Researcher: The target is an RNA-binding S4 domain-containing protein from Inhella.

Target sequence: MNPDTFPLRGDHITLEALIKAADLNGQRELARAVIADGLVQVNGEVETRRGRKLRSGDVVQLGAAALRVVDGDPEQ

Starting binder: SEELEELIRELKRLTRRARKGARRSIREGQEIMADPSLSPEERRALLQANQATINAFINLYLGLYMMLREAREEAGIDDEDDDEDEDEDED

A model of the two together, with the target as the first chain:
């Protein structure tokens, strides 16, 4: 399955900000809780730090939903 | 008030069980990804079912978490102060 992409505006985005901005798996309002409780994976591993910096190439998964972070060039 | 306290205790218990189910299912998915004995077709089918299971546990967890938060508000407990940290270590 090819995950959707999320383009960066700067050089990184934090995990909580990504989940909120993308409304990943519809969990914008509970982003902090799903991260703290170990329900989110970054690059196939569980991540519990809501401030985890995500950069181009990182993949975030919550349940059936996934996003790949990419560089923020509009042509990408 | 005594009934509300019992409801909060039960919601904590159910929320913890749903979280554990989700965590176990996530670990099972990692095991399916890493299992060299599976054909690509077997791996895909198992991951698809596993992802559905994870999503079901996450949805259950979220419903219970919201009910717990509402019950705490009714009891006068500030959920910002003892919500996340205390749930991690409570029975």
């Amino acid at each position: 399955m090819n995950p959707d992409t999320f383009p960066l505006r700067g050089d990184h985005i934090t995990l909580e900000a990504l989940i909120k901005a993308a409304d990943l798996n519809g969990q914008r309002e509970l982003a902090r809780a799903v991260i703290a409780d170990g329900l989110v994976q970054v690059n196939g591993e569980v991540e519990t730090r809501r401030g985890r910096k995500l950069r181009s190439g990182d993949v975030v998964q919550l349940g059936a939903a996934a996003l790949r972070v990419v560089d923020g060039d509009p042509e990408q | 008030s005594e009934e509300l306290e019992e409801l909060i205790r039960e919601l904590k218990r159910l929320t913890r069980r749903a979280r554990k189910g989700a965590r176990r299912s996530i670990r099972e998915g990692q095991e399916i990804m890493a299992d060299p004995s599976l054909s690509p077709e077997e791996r895909r089918a198992l991951l698809q079912a596993n992802q559905a299971t994870i999503n079901a546990f996450i949805n259950l967890y979220l419903g219970l978490y919201m009910m717990l938060r509402e019950a705490r508000e009714e009891a006068g407990i500030d959920d910002e102060d003892d919500d996340e940290d205390e749930d991690e270590d409570e029975d």

Modeller: Every structure and binding outcome here is computed, and nothing has been measured.

Researcher: True or false: A22H+R23M+R69A is predicted to bind better than the starting sequence.

Modeller: False, it is predicted to do far worse. In the starting binder, A22 and R23 on the first helix graze target L39, R23 also skirts D37 and G38, and R69 on the second helix brushes L30. The candidate has no reliable placement, so no single mutation can be blamed.

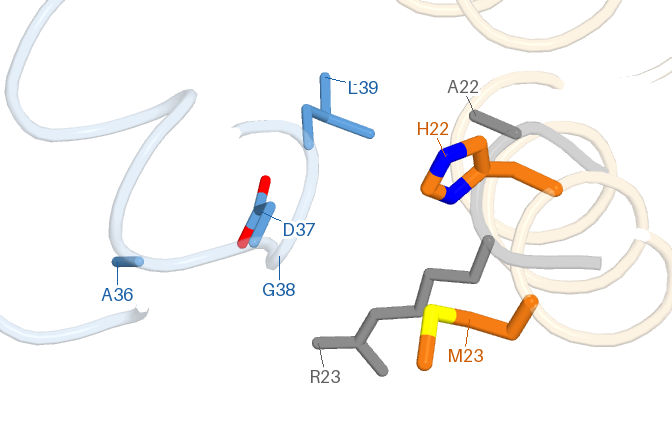
Binder mutations A22H and R23M by target D37, G38 and L39, with old side chains gray, new ones orange and target residues blue. Throughout, dashed lines are the polar contacts of just the one model drawn; the text counts only contacts that most of the models share.

Researcher: What's the predicted effect of R69I alone on binding?

Modeller: Positive, so this becomes the parent sequence. Both side chains make only glancing contact with target L30, which leaves the gain unexplained, though a nonpolar isoleucine may suit that leucine better than a charged arginine does.

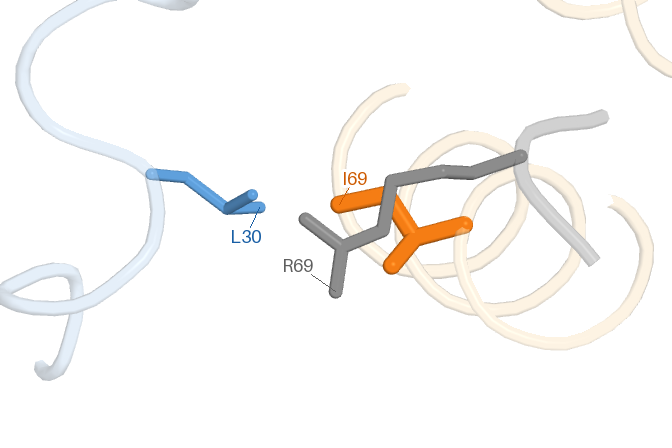
Binder R69I beside target L30.

Researcher: Would R19W be a predicted gain or loss?

Modeller: A loss. Binder R19, on the first helix, forms a salt bridge with target D37. Tryptophan hydrogen-bonds to D37 and lies against A33 and V34, but it has no charge to offer, and the binder adopts a different pose. We keep arginine.

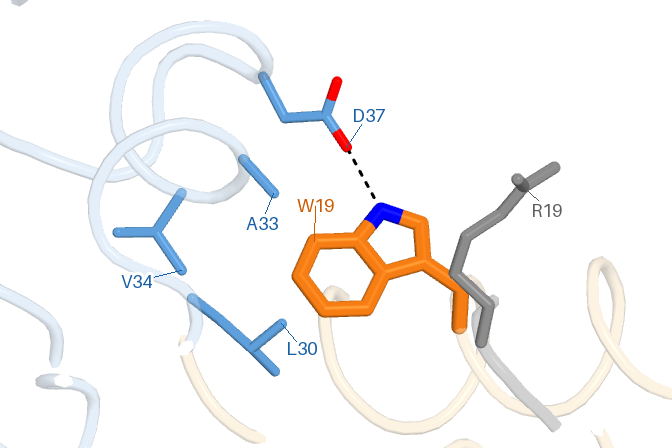
Binder R19W near target A33, V34 and D37, with the old binder laid onto the new pose.

Researcher: With Y61L, would the modelled binder hold on more firmly?

Modeller: No, less firmly. Binder Y61, on the second helix, rests against target V34, D37 and L39 and hydrogen-bonds to D37. Leucine keeps only L39. Binder Y65 picks up a hydrogen bond to D37, but apparently cannot make up for the missing tyrosine.

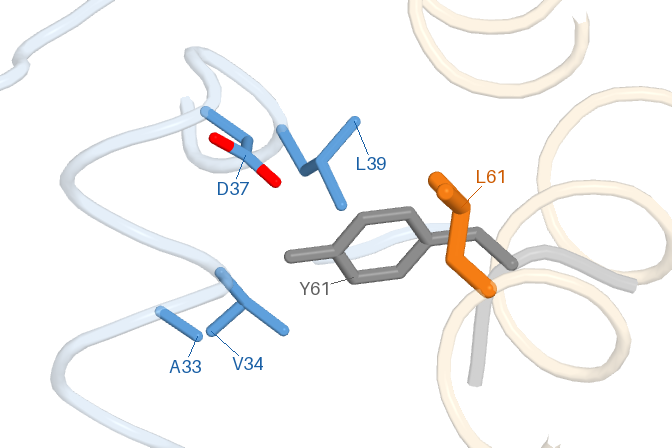
Binder Y61L by target V34, D37 and L39.

Researcher: Is I26M+N55D neutral for predicted binding?

Modeller: No, it's beneficial, and both mutations enter the parent sequence. On the first helix, I26 meets target L39, while the longer methionine also reaches Q41. On the second, N55 rests on target A64, and aspartate adds a hydrogen bond to its backbone. Either could account for the gain.

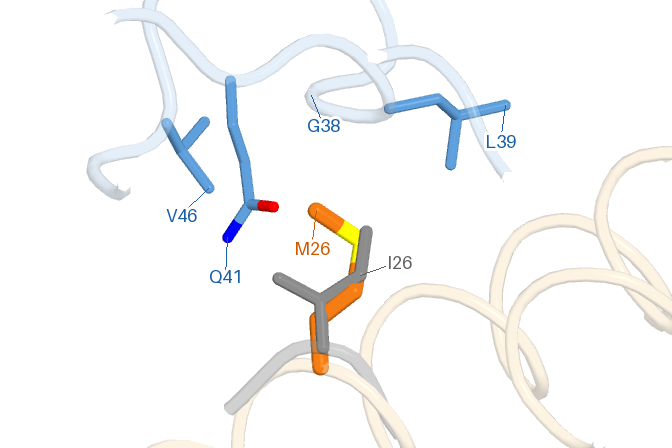
Binder I26M near target L39 and Q41.

Researcher: True or false: A22M+E80Y should outperform the parent sequence in the predictions.

Modeller: False, it falls far behind and has no convincing pose. Binder A22 lightly touches target L39, while E80, in the acidic tail, has no lasting contact. Both bulkier replacements at 22 come with an uncertain pose, suggesting limited room, but neither appears alone.

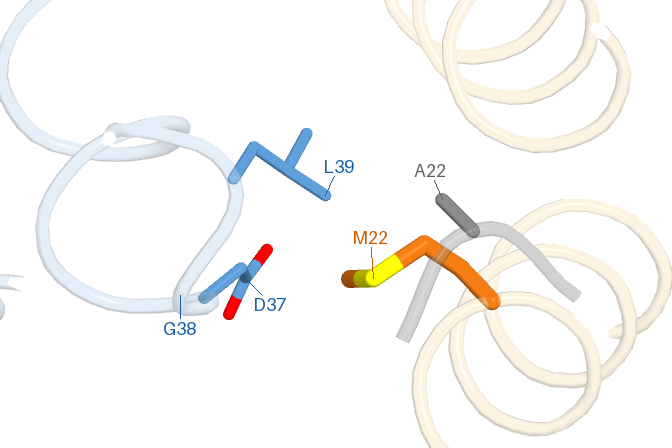
Binder A22M beside target D37, G38 and L39.

Researcher: What does Q30N+D55N+I69T do to predicted binding?

Modeller: Harm. Binder Q30, on the first helix, hydrogen-bonds to the backbone of target G44, and I69 now leans on target E29. The shorter asparagine and threonine lose those contacts. N55 keeps the bond to A64 and also meets G63, so the lost reach at 30 and 69 is the likelier cause.

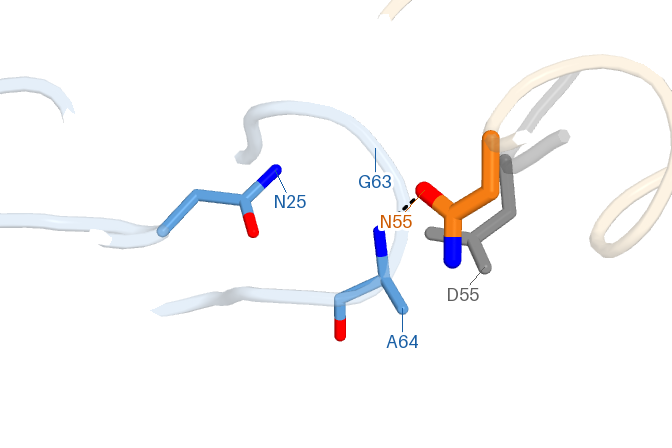
Binder D55N near target G63 and A64.

Researcher: Is M66H+I69Y expected to be a gain or a loss?

Modeller: A loss. On the second helix, M66 covers target Q27 and L30, whereas histidine merely grazes L30. Tyrosine at 69 likewise has only a faint contact with target E29. The rigid rings may fit this patch less well than aliphatic chains.

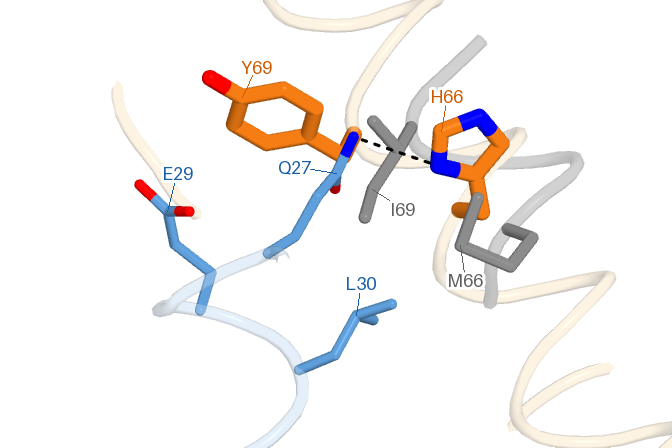
Binder M66H and I69Y by target Q27, E29 and L30.

Researcher: Would Y61F+E80A give a firmer predicted grip?

Modeller: No, a far weaker one. Phenylalanine keeps the contacts of binder Y61 with target V34, D37 and L39 and adds A33, but has no hydroxyl to bond with D37. Position 80 stays away from the target either way. That points to the hydroxyl, although an indirect effect of E80A remains possible.

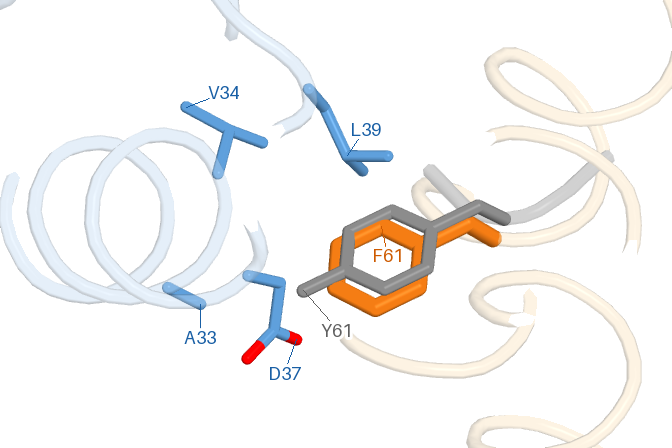
Binder Y61F against target A33, V34, D37 and L39.

Researcher: Is R19W predicted to be neutral in the current parent sequence?

Modeller: No, it's detrimental. Tryptophan trades the salt bridge with target D37 for a hydrogen bond to its backbone and a contact with L39. Binder Y61 also loses touch with target V34, so the large ring may disturb its neighbor's fit.

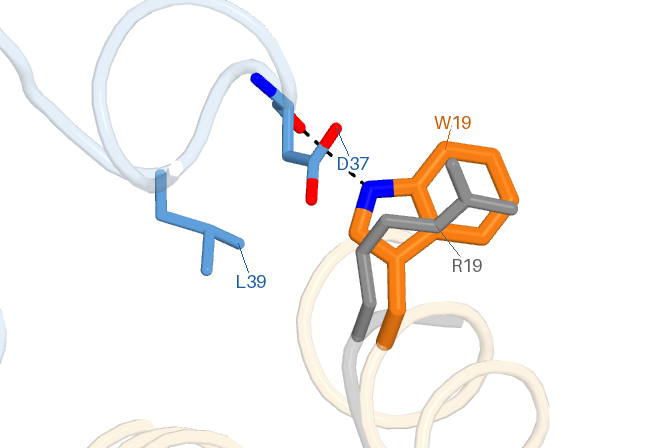
Binder R19W beside target D37 and L39.

Researcher: True or false: Y61F+L62F beats the parent sequence in predicted binding.

Modeller: False, it does far worse, with no dependable pose. Y61F again removes the hydroxyl that bonds to target D37. Binder L62, which only brushes target N25 and V34, becomes a bulky ring at the same time, and the effects cannot be separated.

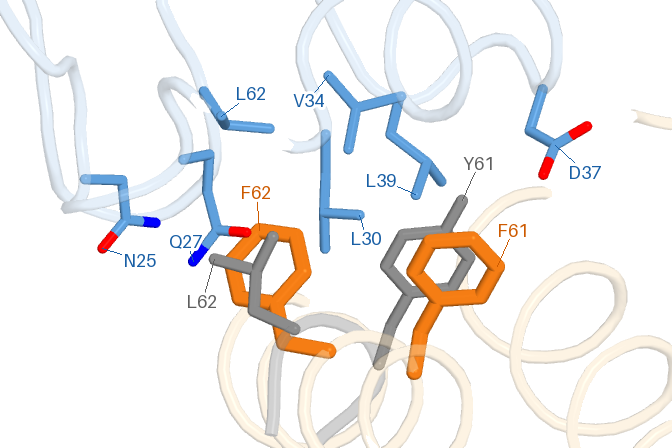
Binder Y61F and L62F near target N25, V34, D37 and L39.

Researcher: What effect on binding is expected from R19A+I58V?

Modeller: About neutral, and the parent sequence stays. Alanine gives up the salt bridge and just skims target D37 and L39. On the second helix, I58 sits against target L62, while valine meets G63 instead. Unless valine compensates, the salt bridge is dispensable here, hinting that tryptophan's trouble at 19 is partly its bulk.

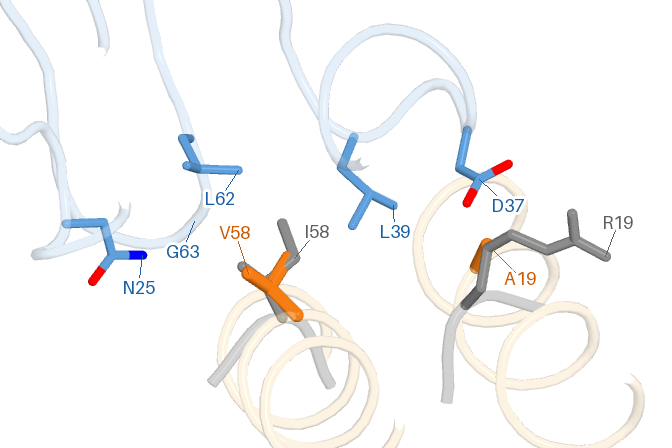
Binder I58V and R19A by target D37, L39, L62 and G63.

Researcher: Would I58M count as a gain or a loss in the predictions?

Modeller: A large loss. Methionine keeps the contact with target L62 and adds L39, but binder D55 no longer rests on target A64, nor binder Y61 on target V34. The longer chain may unseat the surrounding helix, so an added contact need not mean a better fit.

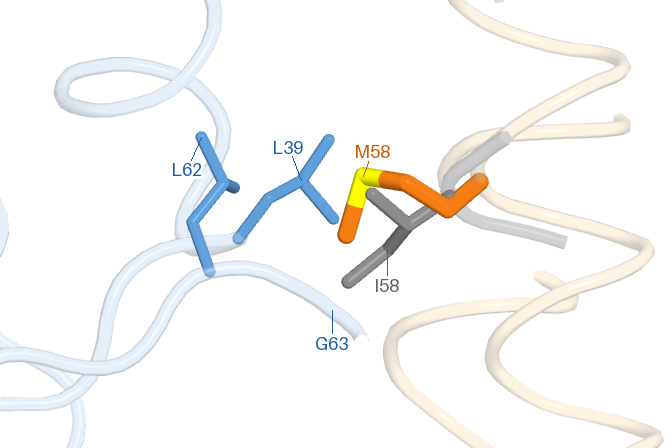
Binder I58M near target L39, L62 and G63.

Researcher: Would the binder be expected to hold more tightly with D55S+I58A?

Modeller: No, far less tightly, and its position becomes uncertain. In the parent sequence, D55 bonds to the backbone of target A64 and I58 lies against target L62. Shortening both plausibly removes too much support from this stretch of the second helix.

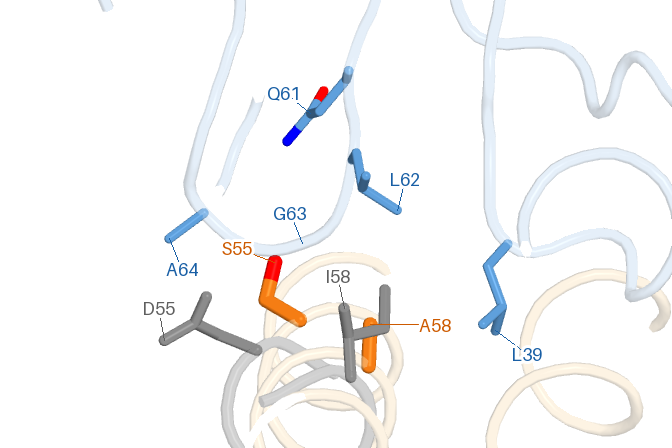
Binder D55S and I58A by target L62, G63 and A64.

Researcher: Does E5R+Q51L+L62M leave predicted binding unchanged?

Modeller: No, it improves it, and all three mutations join the parent sequence. Binder L62 only skims target N25 and V34, while the flexible methionine settles onto hydrophobic L30 and V34. Q51L, on the same helix, swaps a hydrogen bond to the backbone of target G63 for light contacts with Q61, G63 and A64. Position 5, on the first helix, stays clear of the target. Elsewhere, binder I58 gains target L39, and binder R72 forms a salt bridge with target E29. L62M is a plausible contributor, but it isn't isolated.

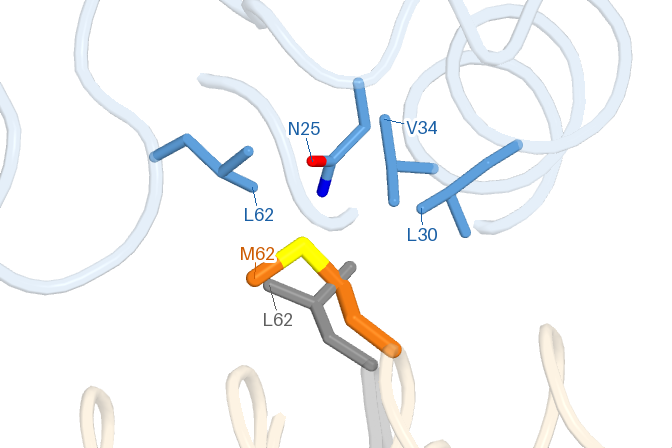
Binder L62M near target N25, L30 and V34.

Researcher: True or false: I8R+R19W+A52G is predicted to outdo this parent sequence.

Modeller: False, it does far worse and finds no trustworthy pose. Binder R19 now engages both the side chain and backbone of target D37, and tryptophan is already unfavorable there in earlier candidates. Binder I8 and A52 make no regular target contact, but a new charge in the first helix and a glycine in the second could unsettle the fold.

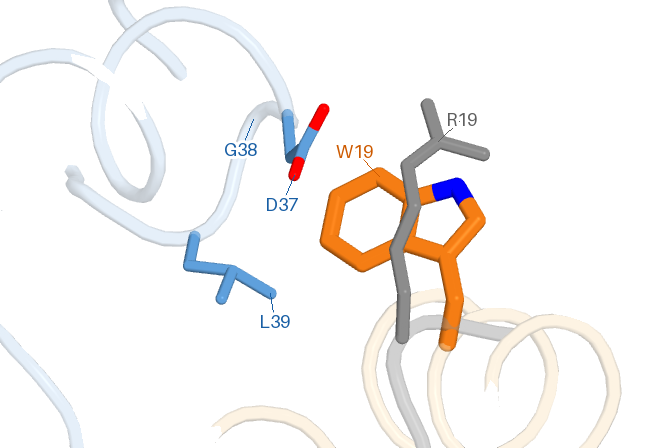
Binder R19W by target D37, G38 and L39.

Researcher: What's the computed effect of R19N+D55M+Y61R on binding?

Modeller: Strongly negative, with no credible pose. In the parent sequence, R19 and Y61 both bond to target D37, Y61 also bonds to the backbone of A33, and D55 to that of A64. Replacing all three disturbs much of the polar network, and an arginine at 61 apparently cannot rescue it.

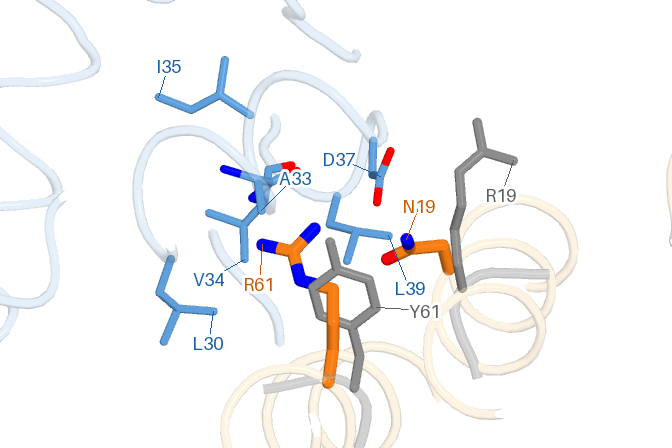
Binder Y61R and R19N near target A33, V34, D37 and L39, with the variant laid onto the earlier design's pose.

Researcher: Is Y61L+M66Q a predicted gain or loss?

Modeller: A loss. Leucine again keeps only target L39, and polar glutamine abandons the contacts of M66 with target Q27 and L30. The pose shifts: binder R19 loses its backbone bond to target D37, and binder R23 leaves G38 and L39. Binder Q30, L51 and D55 gain contacts with target G44, A64 and N25 respectively, but these seem insufficient.

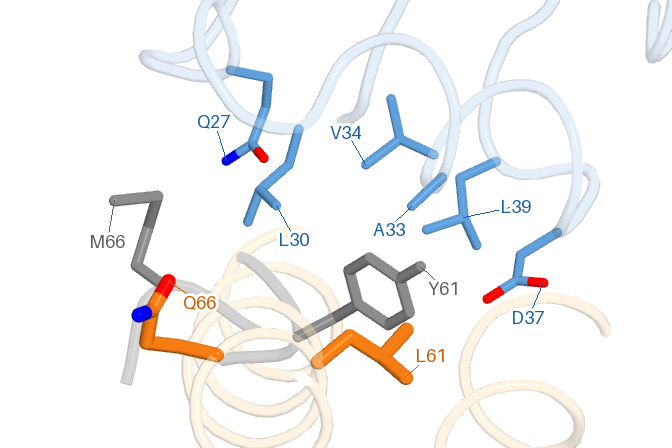
Binder Y61L and M66Q by target Q27, L30, D37 and L39.

Researcher: With D87E, would the modelled hold be firmer?

Modeller: No, about as firm as before, so it isn't kept. This swaps one acid for another in the binder's tail, and neither stays in contact with the target.

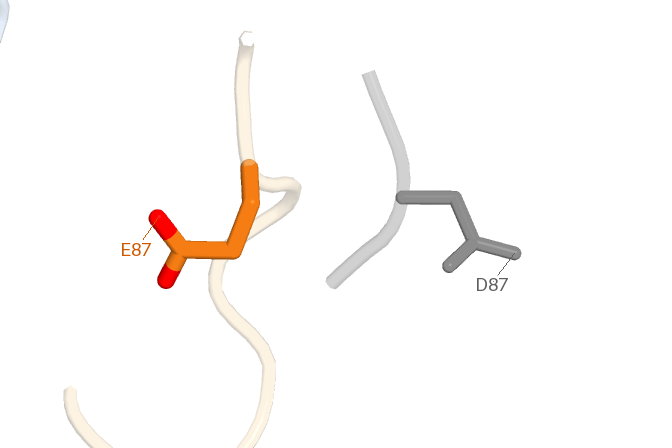
Binder D87E, with the old binder laid onto the new pose and no target residue close enough to draw.

Researcher: Which design is best overall?

Modeller: The one carrying E5R+I26M+Q51L+N55D+L62M+R69I. It is predicted to bind far better than the starting sequence, with a confidently modelled interface.

Final binder: SEELRELIRELKRLTRRARKGARRSMREGQEIMADPSLSPEERRALLQANLATIDAFINLYMGLYMMLIEAREEAGIDDEDDDEDEDEDED

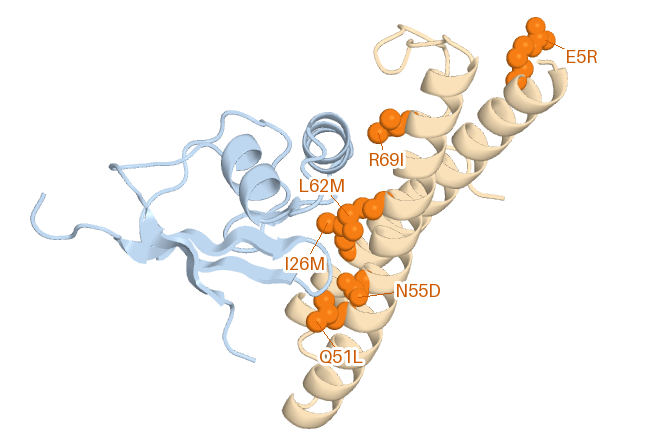
The final complex, with the target pale blue, the binder pale orange and side chains that differ from the start as orange spheres.

Researcher: What does this target want from a binder?

Modeller: The predictions favor nonpolar coverage of target L30, A33, V34 and L39, secured by polar contacts. Tyrosine at binder position 61 is the clearest preference: its ring covers that surface, it hydrogen-bonds to target D37 and A33, and every candidate replacing it fares worse.

Around it, the favored binder has M26 against target L39 and Q41, M62 and M66 over L30, Y65 across E29, L30 and A33, and I69 against E29. Position 58 appears to suit a compact branched chain, isoleucine or perhaps valine. Among the polar contacts, binder R19 pairs with target D37, though it may be dispensable, and R72 pairs with E29. Binder R23 bonds to the backbone of target G38, and either aspartate or asparagine at 55 can bond to that of A64.

The predictions disfavor tryptophan at 19 and methionine at 58. More tentatively, since those mutations come in combinations, they argue against bulk at 22, polar replacements at 66 and 69, and shortening 55 and 58 together.